Designing a minibinder against a Gimesia DUF4304 protein

The target is a DUF4304 domain-containing protein from Gimesia, and the sequence used here may be one domain of it.

Target sequence: MNQVLKELVIPKLRGIGFRGSMPHFRRLRDEQTDLLTFQFSTSGGKFVVEVAFASAGPFETSWGKIIERKKLTAHDLNNRLRLGPKVDGENDFWFIYEGANARPMHELAELLNTHIQTEAETYWNREN

The site spans the target's helical residues N2, Q3, K6, I10 and R14, strand residues R26 and L28, and loop residues R19 to P23, K70 and K71. It is rich in arginine and lysine, which offer positive charges at the ends of long, partly nonpolar side chains. All structures and binding effects described here are computed, not measured.

The 66-residue starting binder is: SRLSEAKVRELVRRFDQYENPGSPSEIASMVREALEVFGLSREQVVEFFEDEFGLDEDKIRAALNQ

Backbone model:
């Protein structure tokens, strides 16, 4: 799955202004930092993608840690959106590439690209 | 001095091929390739991998000093 993401997803993500390396990517805008993070299941065979955003300055966590914008990840923020189809309003979608309910890897990459271009971009362009 | 946008795209295409770019052994290999194959200066290596790949400056500089 990592090779398919590197070929079909990461280049497009960089093409819309994101920088970073697996699993954490950021788009540094004048007033806002957009965030996208991959999380692979420790059991393998599936992953989730979470997006977030923060104001452009250094980010302060609720426990007082200061994180520079170029080190910030979606997992540092409590307010996140998990990408993918919603089931009964649940924010719980997994991209499954091995085992039960697996889809072809290129199909998962296309689905993810669609959700980045639509769902994620709508979320990142939401007013704070 | 800053790398050109075209050069940055070339380097990104090459270094996106690394499987685990955050690992110490792969950082060492990437840094060596950037110096020896692409002819980057030490400061260009730090700036490029920090800015484009989000790698820790301390890890990049440790690899440069090997």
């Amino acid at each position: 799955m990592n090779q398919v993401l590197k070929e079909l997803v990461i280049p497009k993500l960089r093409g819309i202004g994101f920088r970073g390396s697996m699993p954490h990517f950021r788009r540094l805008r004048d007033e806002q930092t957009d965030l996208l993070t991959f999380q692979f299941s420790t059991s393998g065979g599936k992953f989730v993608v979470e997006v977030a955003f923060a104001s452009a300055g250094p980010f302060e966590t609720s426990w007082g840690k200061i994180i520079e914008r170029k080190k910030l990840t979606a997992h540092d923020l409590n307010n996140r959106l998990r990408l993918g189809p919603k089931v009964d309003g649940e924010n719980d979608f997994w991209f499954i590439y091995e085992g039960a309910n697996a889809r072809p890897m290129h199909e998962l990459a296309e689905l993810l690209n669609t959700h980045i271009q639509t769902e994620a971009e709508t979320y990142w362009n939401r007013e704070n | 001095s800053r790398l050109s946008e075209a050069k940055v795209r070339e380097l990104v295409r090459r270094f996106d091929q690394y499987e685990n770019p955050g690992s110490p052994s792969e950082i060492a290999s990437m840094v060596r390739e950037a110096l020896e194959v692409f002819g980057l200066s030490r400061e260009q290596v730090v700036e490029f991998f920090e800015d484009e790949f989000g790698l820790d400056e301390d890890k990049i500089r440790a690899a440069l000093n090997q």

Its first helix meets target R14 through V12 and D16, and its Y18 makes a backbone hydrogen bond to target K6. In the third helix, binder E52 and F53 lie along target R14 and R19 to S21, while binder D56 forms a salt bridge with target K71. Mutations always refer to the binder. Each variant is made from and compared with the reference, the best design so far.

The first variant is E19F+D51T. Binder E19, in a loop, only grazes target N2 and K6, and D51, in the third helix, is on the fringe of target R19 and K70. Predicted binding is stronger, and this becomes the reference. F19 packs against target N2, K6, M22 and F40, while T51 stays marginal. Binder Q17 replaces Y18 in hydrogen bonding to target K6, and binder P21 settles against target S21. The added nonpolar contact may help, but the two mutations cannot be credited separately.

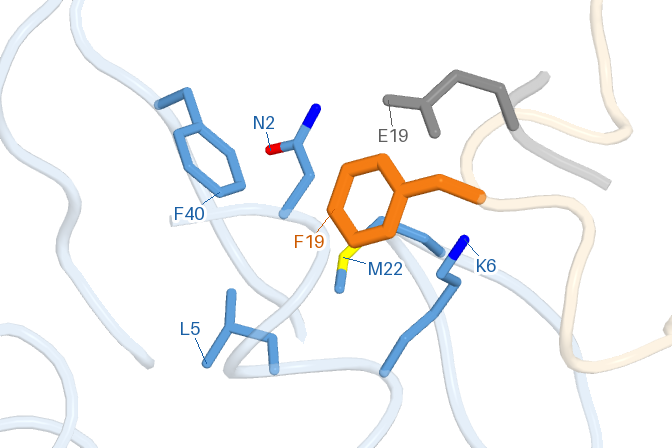
E19F beside target N2, L5, K6, M22 and F40, with the old side chain gray, the new one orange and the target's residues blue. In every panel, a dashed line is a polar contact in that particular model; a bond that most other predictions lack is treated as absent in the text.

F53Y adds a hydroxyl to a third-helix residue that packs against target S21 and makes backbone hydrogen bonds with it. Predicted affinity decreases, and F53 stays. The variant cannot be placed on the target with confidence, so there are no reliable contacts to explain the loss.

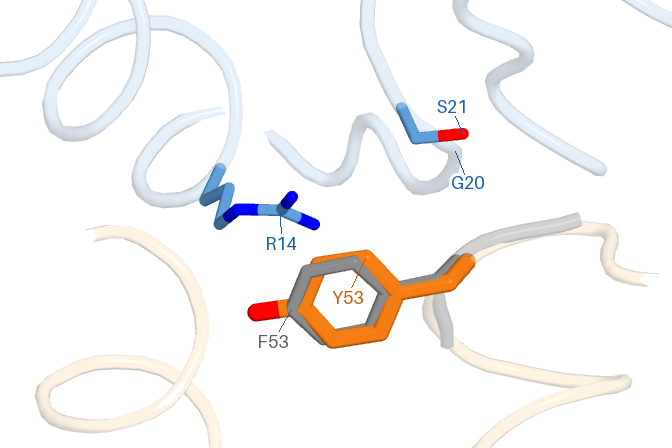
F53Y with target R14, G20 and S21.

F19D+G54F changes two loop positions. Binder F19 lies against target N2, K6, M22 and F40, while G54 only skims target G20 and R26. The pair is predicted to be advantageous and is carried forward. D19 forms a salt bridge with target K6, and F54 packs against target R19, G20, R26, L28 and K70. Binder F53 loses its hydrogen bonds to target S21. A ring plausibly suits the leucine and the arginine and lysine stems around it, though the new charge pair could also contribute.

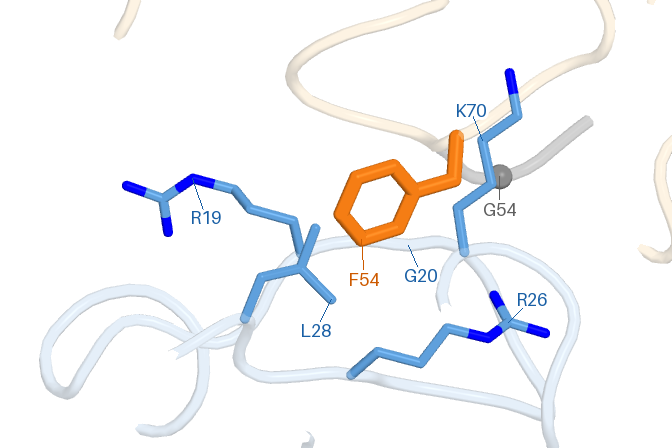
G54F with target R19, G20, R26, L28 and K70.

In R9E+T51D, binder R9 in the first helix has no lasting contact with the target, and T51 just reaches target R19. Predicted binding is essentially unchanged, so the reference stands. E9 remains out of contact, and D51 makes a backbone hydrogen bond to target R19. An extra bond at the edge of an interface may do little more than replace one to water.

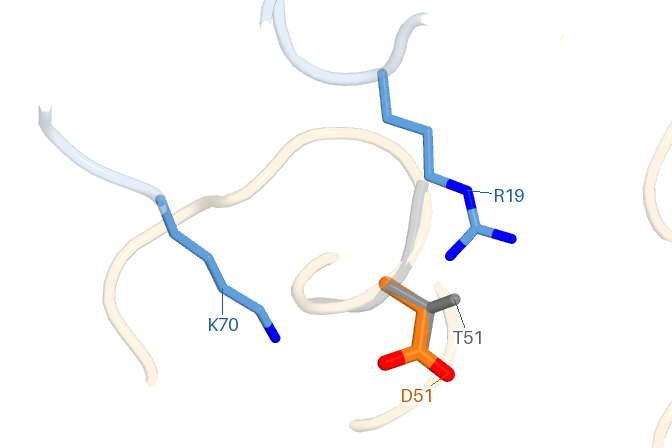
T51D with target R19 and K70.

F53Y is now made in the reference containing D19 and F54, where F53 only brushes target R14, G20 and S21. Predicted affinity increases, and Y53 is adopted. The tyrosine packs against target S21, and binder T51 moves against target R19. The same mutation was predicted to be damaging when F53 was closely engaged with that serine. A likely reading is that the intervening mutations shifted the local fit enough to accommodate the larger, more polar ring.

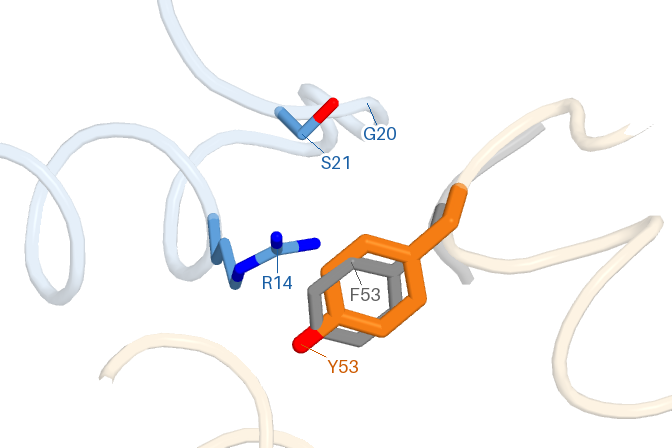
F53Y in the binder containing F54, with target R14, G20 and S21.

V12S puts a small polar residue in the first helix, where the valine packs against target R14. Predicted binding is stronger, and the variant becomes the reference. S12 makes only slight contact with the arginine, so added packing does not explain the gain. Serine may leave that side chain more room or suit its polar surroundings better.

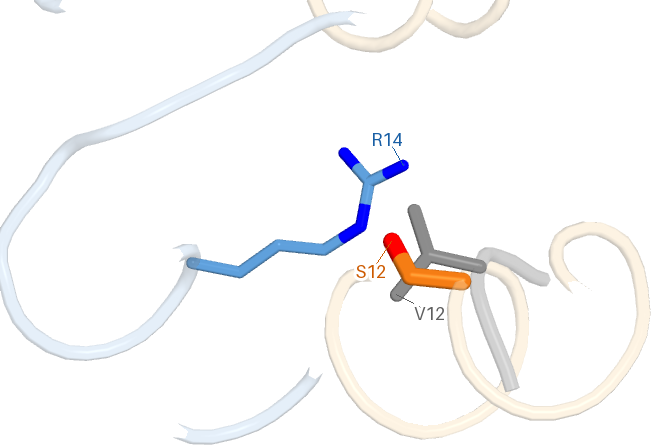
V12S beside target R14.

L55I alters the loop residue after binder F54, a leucine with no persistent target contact. The mutation is predicted to be tolerated without benefit, and L55 is retained. Isoleucine also stays off the target, consistent with a conservative swap outside the contact surface.

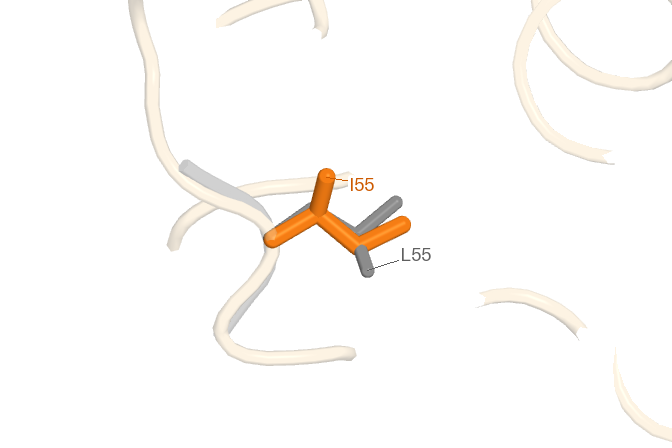
L55I, with no target residue close enough to draw.

S1Q+E10L changes the binder's N-terminus and a first-helix position, neither in steady contact with the target. Predicted affinity holds about level, and neither mutation is kept. The new side chains do not engage the target either. Binder Y53 loses its packing against target S21, which suggests that this particular contact is dispensable.

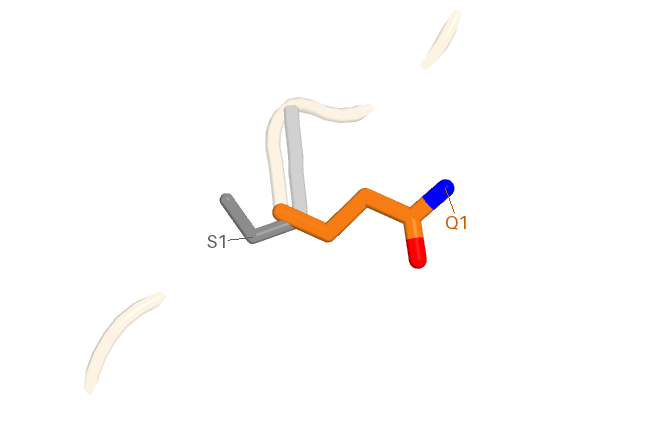
S1Q, with no target residue near enough to show.

E36R reverses a charge in the second helix, where the glutamate makes no regular target contact. Predicted binding is about the same, leaving the reference in place. R36 also finds no partner, and is probably too far from the basic site to be repelled appreciably.

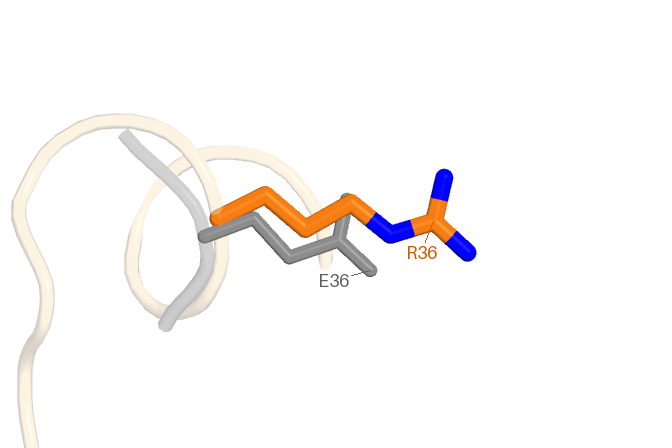
E36R, with no target residue in drawing range.

E36R+A62S combines that reversal with a mutation in the fourth helix, where A62 likewise sits off the interface. The combination is predicted to be tolerated but no better, and is set aside. Neither new residue makes a lasting target contact, which fits the lack of effect.

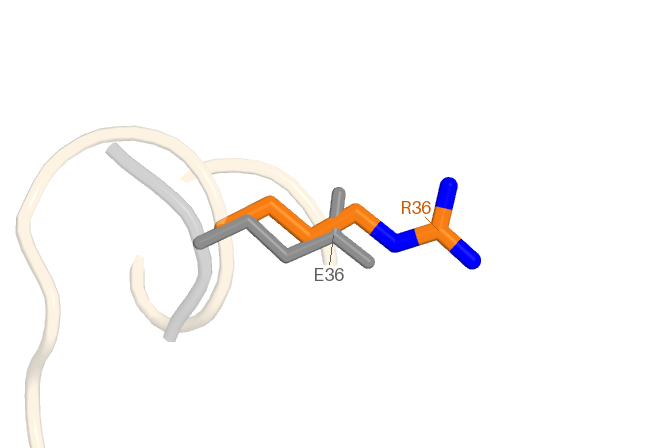
E36R in the E36R+A62S variant, with no target residue close enough to draw.

D16Q+E52S replaces two acidic residues with neutral ones. Binder D16 forms a salt bridge with target R14. Binder E52 forms salt bridges with target R14 and R19, packs against the latter, and makes backbone hydrogen bonds with target R14 and G20. Predicted binding is far weaker, and both acids stay. No reliable binding pose emerges. Removing both charged partners of target R14 probably undoes an anchor, although this variant cannot apportion the loss between them.

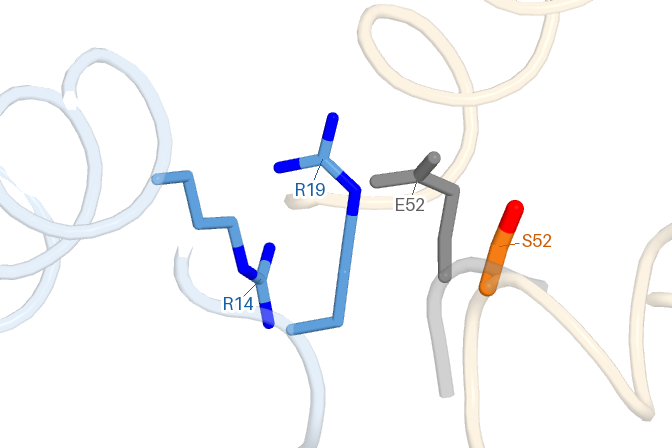
E52S with target R14 and R19.

G22T+K59E changes a loop glycine and a fourth-helix lysine, neither of which holds a contact with the target. Predicted affinity increases, and both mutations enter the reference. T22 and E59 remain off the interface, but contacts shift elsewhere. Binder D16 gains a backbone hydrogen bond to target K6, and binder D19 hydrogen bonds to target N2 and packs against target M22. Binder T51 loses its packing on target R19. The benefit appears indirect, perhaps from a less flexible loop or a charge better matched to the basic site, and neither mutation is tested alone.

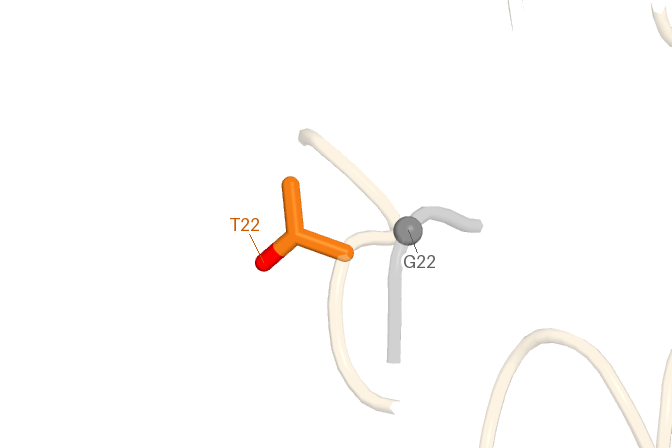
G22T, with no target residue near enough to show.

S12V+F54G restores two starting residues. In the current reference, S12 packs against target R14, while F54 covers target R19, G20, R26, L28 and K70 and makes a backbone hydrogen bond to target K71. This is predicted to be severely damaging, and the reference is unchanged. V12 still packs against the arginine, and G54 keeps the backbone bond but loses the packing. A new salt bridge from binder E50 to target K70 does not compensate. The missing ring is a likely cause, but valine was already the less favored residue at position 12, so both may matter.

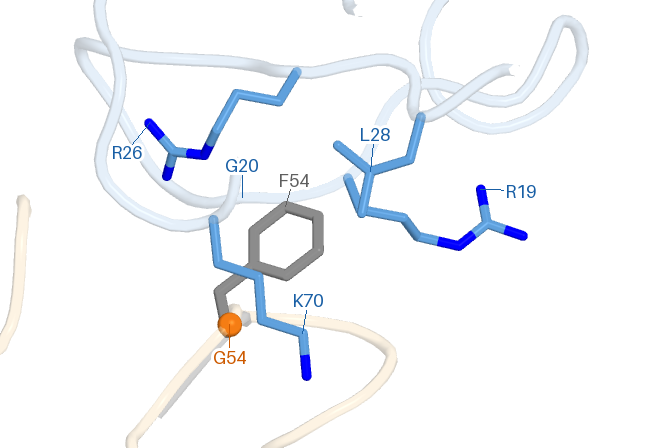
F54G with target R19, G20, R26, L28 and K70.

E52F puts an aromatic ring in place of the glutamate that bridges target R14 and R19. Predicted affinity decreases, so E52 remains. F52 preserves the backbone hydrogen bonds and packs against target R19, but cannot form the salt bridges. Binder N20 also loses a backbone hydrogen bond to target S21, and Y53 loses its packing on target G20. Nonpolar bulk seems a poor substitute for negative charge here.

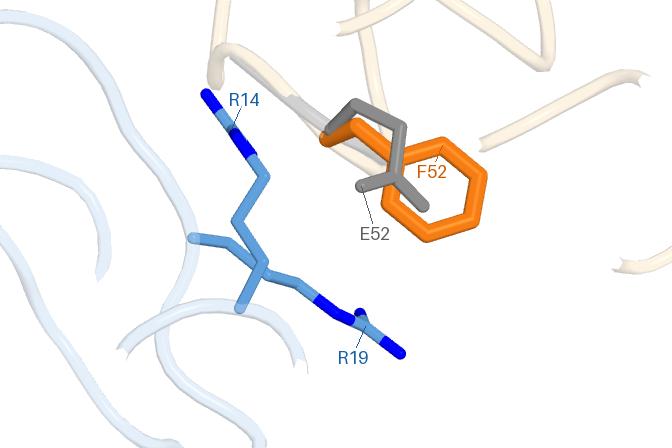
E52F with target R14 and R19.

F54I exchanges the ring lying against target R19, G20, R26, L28 and K70 for a branched aliphatic side chain. Predicted binding is weaker, and F54 is kept. I54 touches the same residues but lacks the backbone hydrogen bond to target K71. Since glycine could make that bond, branching close to the backbone may disturb the loop. Isoleucine also lacks an aromatic face to offer the nearby positive charges.

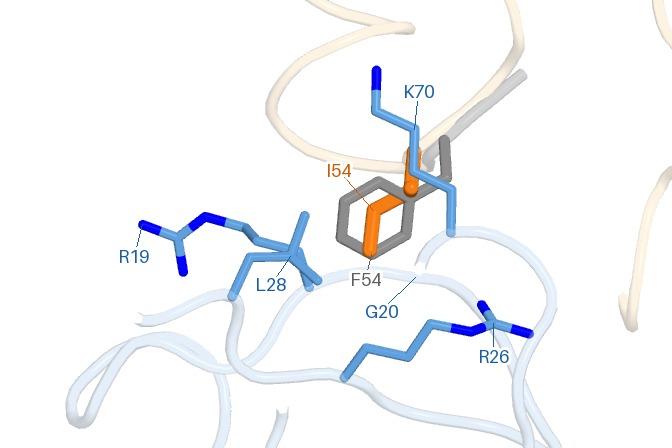
F54I with target R19, G20, R26, L28 and K70.

E52A shortens the glutamate paired with target R14 and R19 to a methyl group. The mutation is predicted to be damaging and is not adopted. A52 retains the backbone hydrogen bonds to target R14 and G20 but loses the salt bridges and the packing on target R19. With a small and a large neutral residue both falling short, the charge is probably what matters.

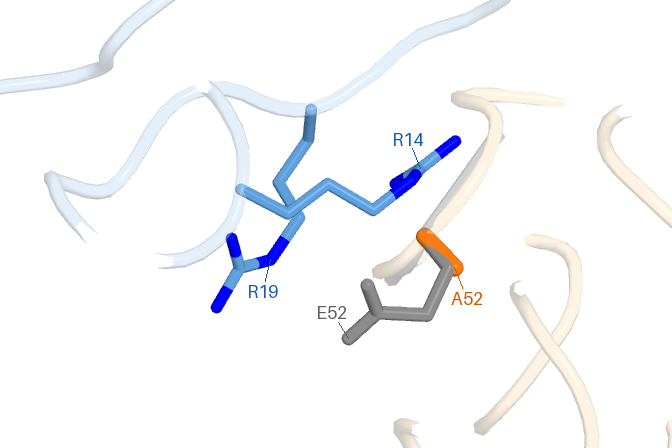
E52A with target R14 and R19.

The best design overall differs from the start by V12S+E19D+G22T+D51T+F53Y+G54F+K59E. Its predicted binding is far stronger, and its interface is modelled with confidence.

Final sequence: SRLSEAKVRELSRRFDQYDNPTSPSEIASMVREALEVFGLSREQVVEFFETEYFLDEDEIRAALNQ

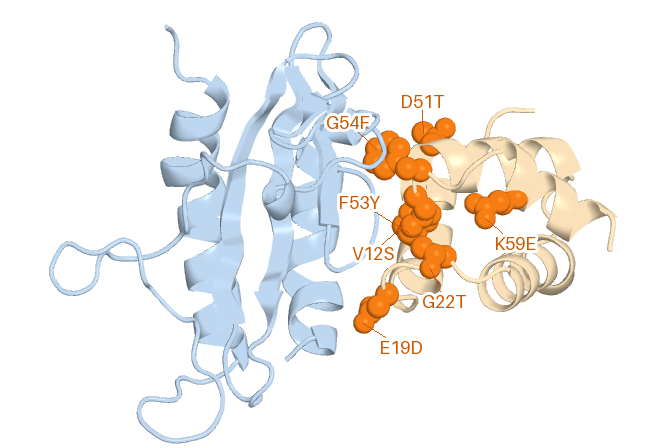
The final complex, with the target pale blue, the binder pale orange and the side chains that differ from the start as orange spheres.

The predictions favor a binder that meets this basic site with well-placed acids and an aromatic ring. The clearest preferences are glutamate at binder position 52, bridging target R14 and R19, and phenylalanine at 54, against target R19, G20, R26, L28 and K70. Binder D16, D19 and D56 pair with target R14, K6 and K71 respectively, though none is tested alone, and binder Q17 and N20 add backbone hydrogen bonds. Serine is preferred to valine at 12, and tyrosine is favored at 53, but only in the setting that includes D19 and F54. T22 and E59 are worth keeping together, while the other mutations tried away from the interface offer no predicted gain. The predictions argue against neutral residues at 52, especially with D16 also neutralized, and against isoleucine or glycine at 54.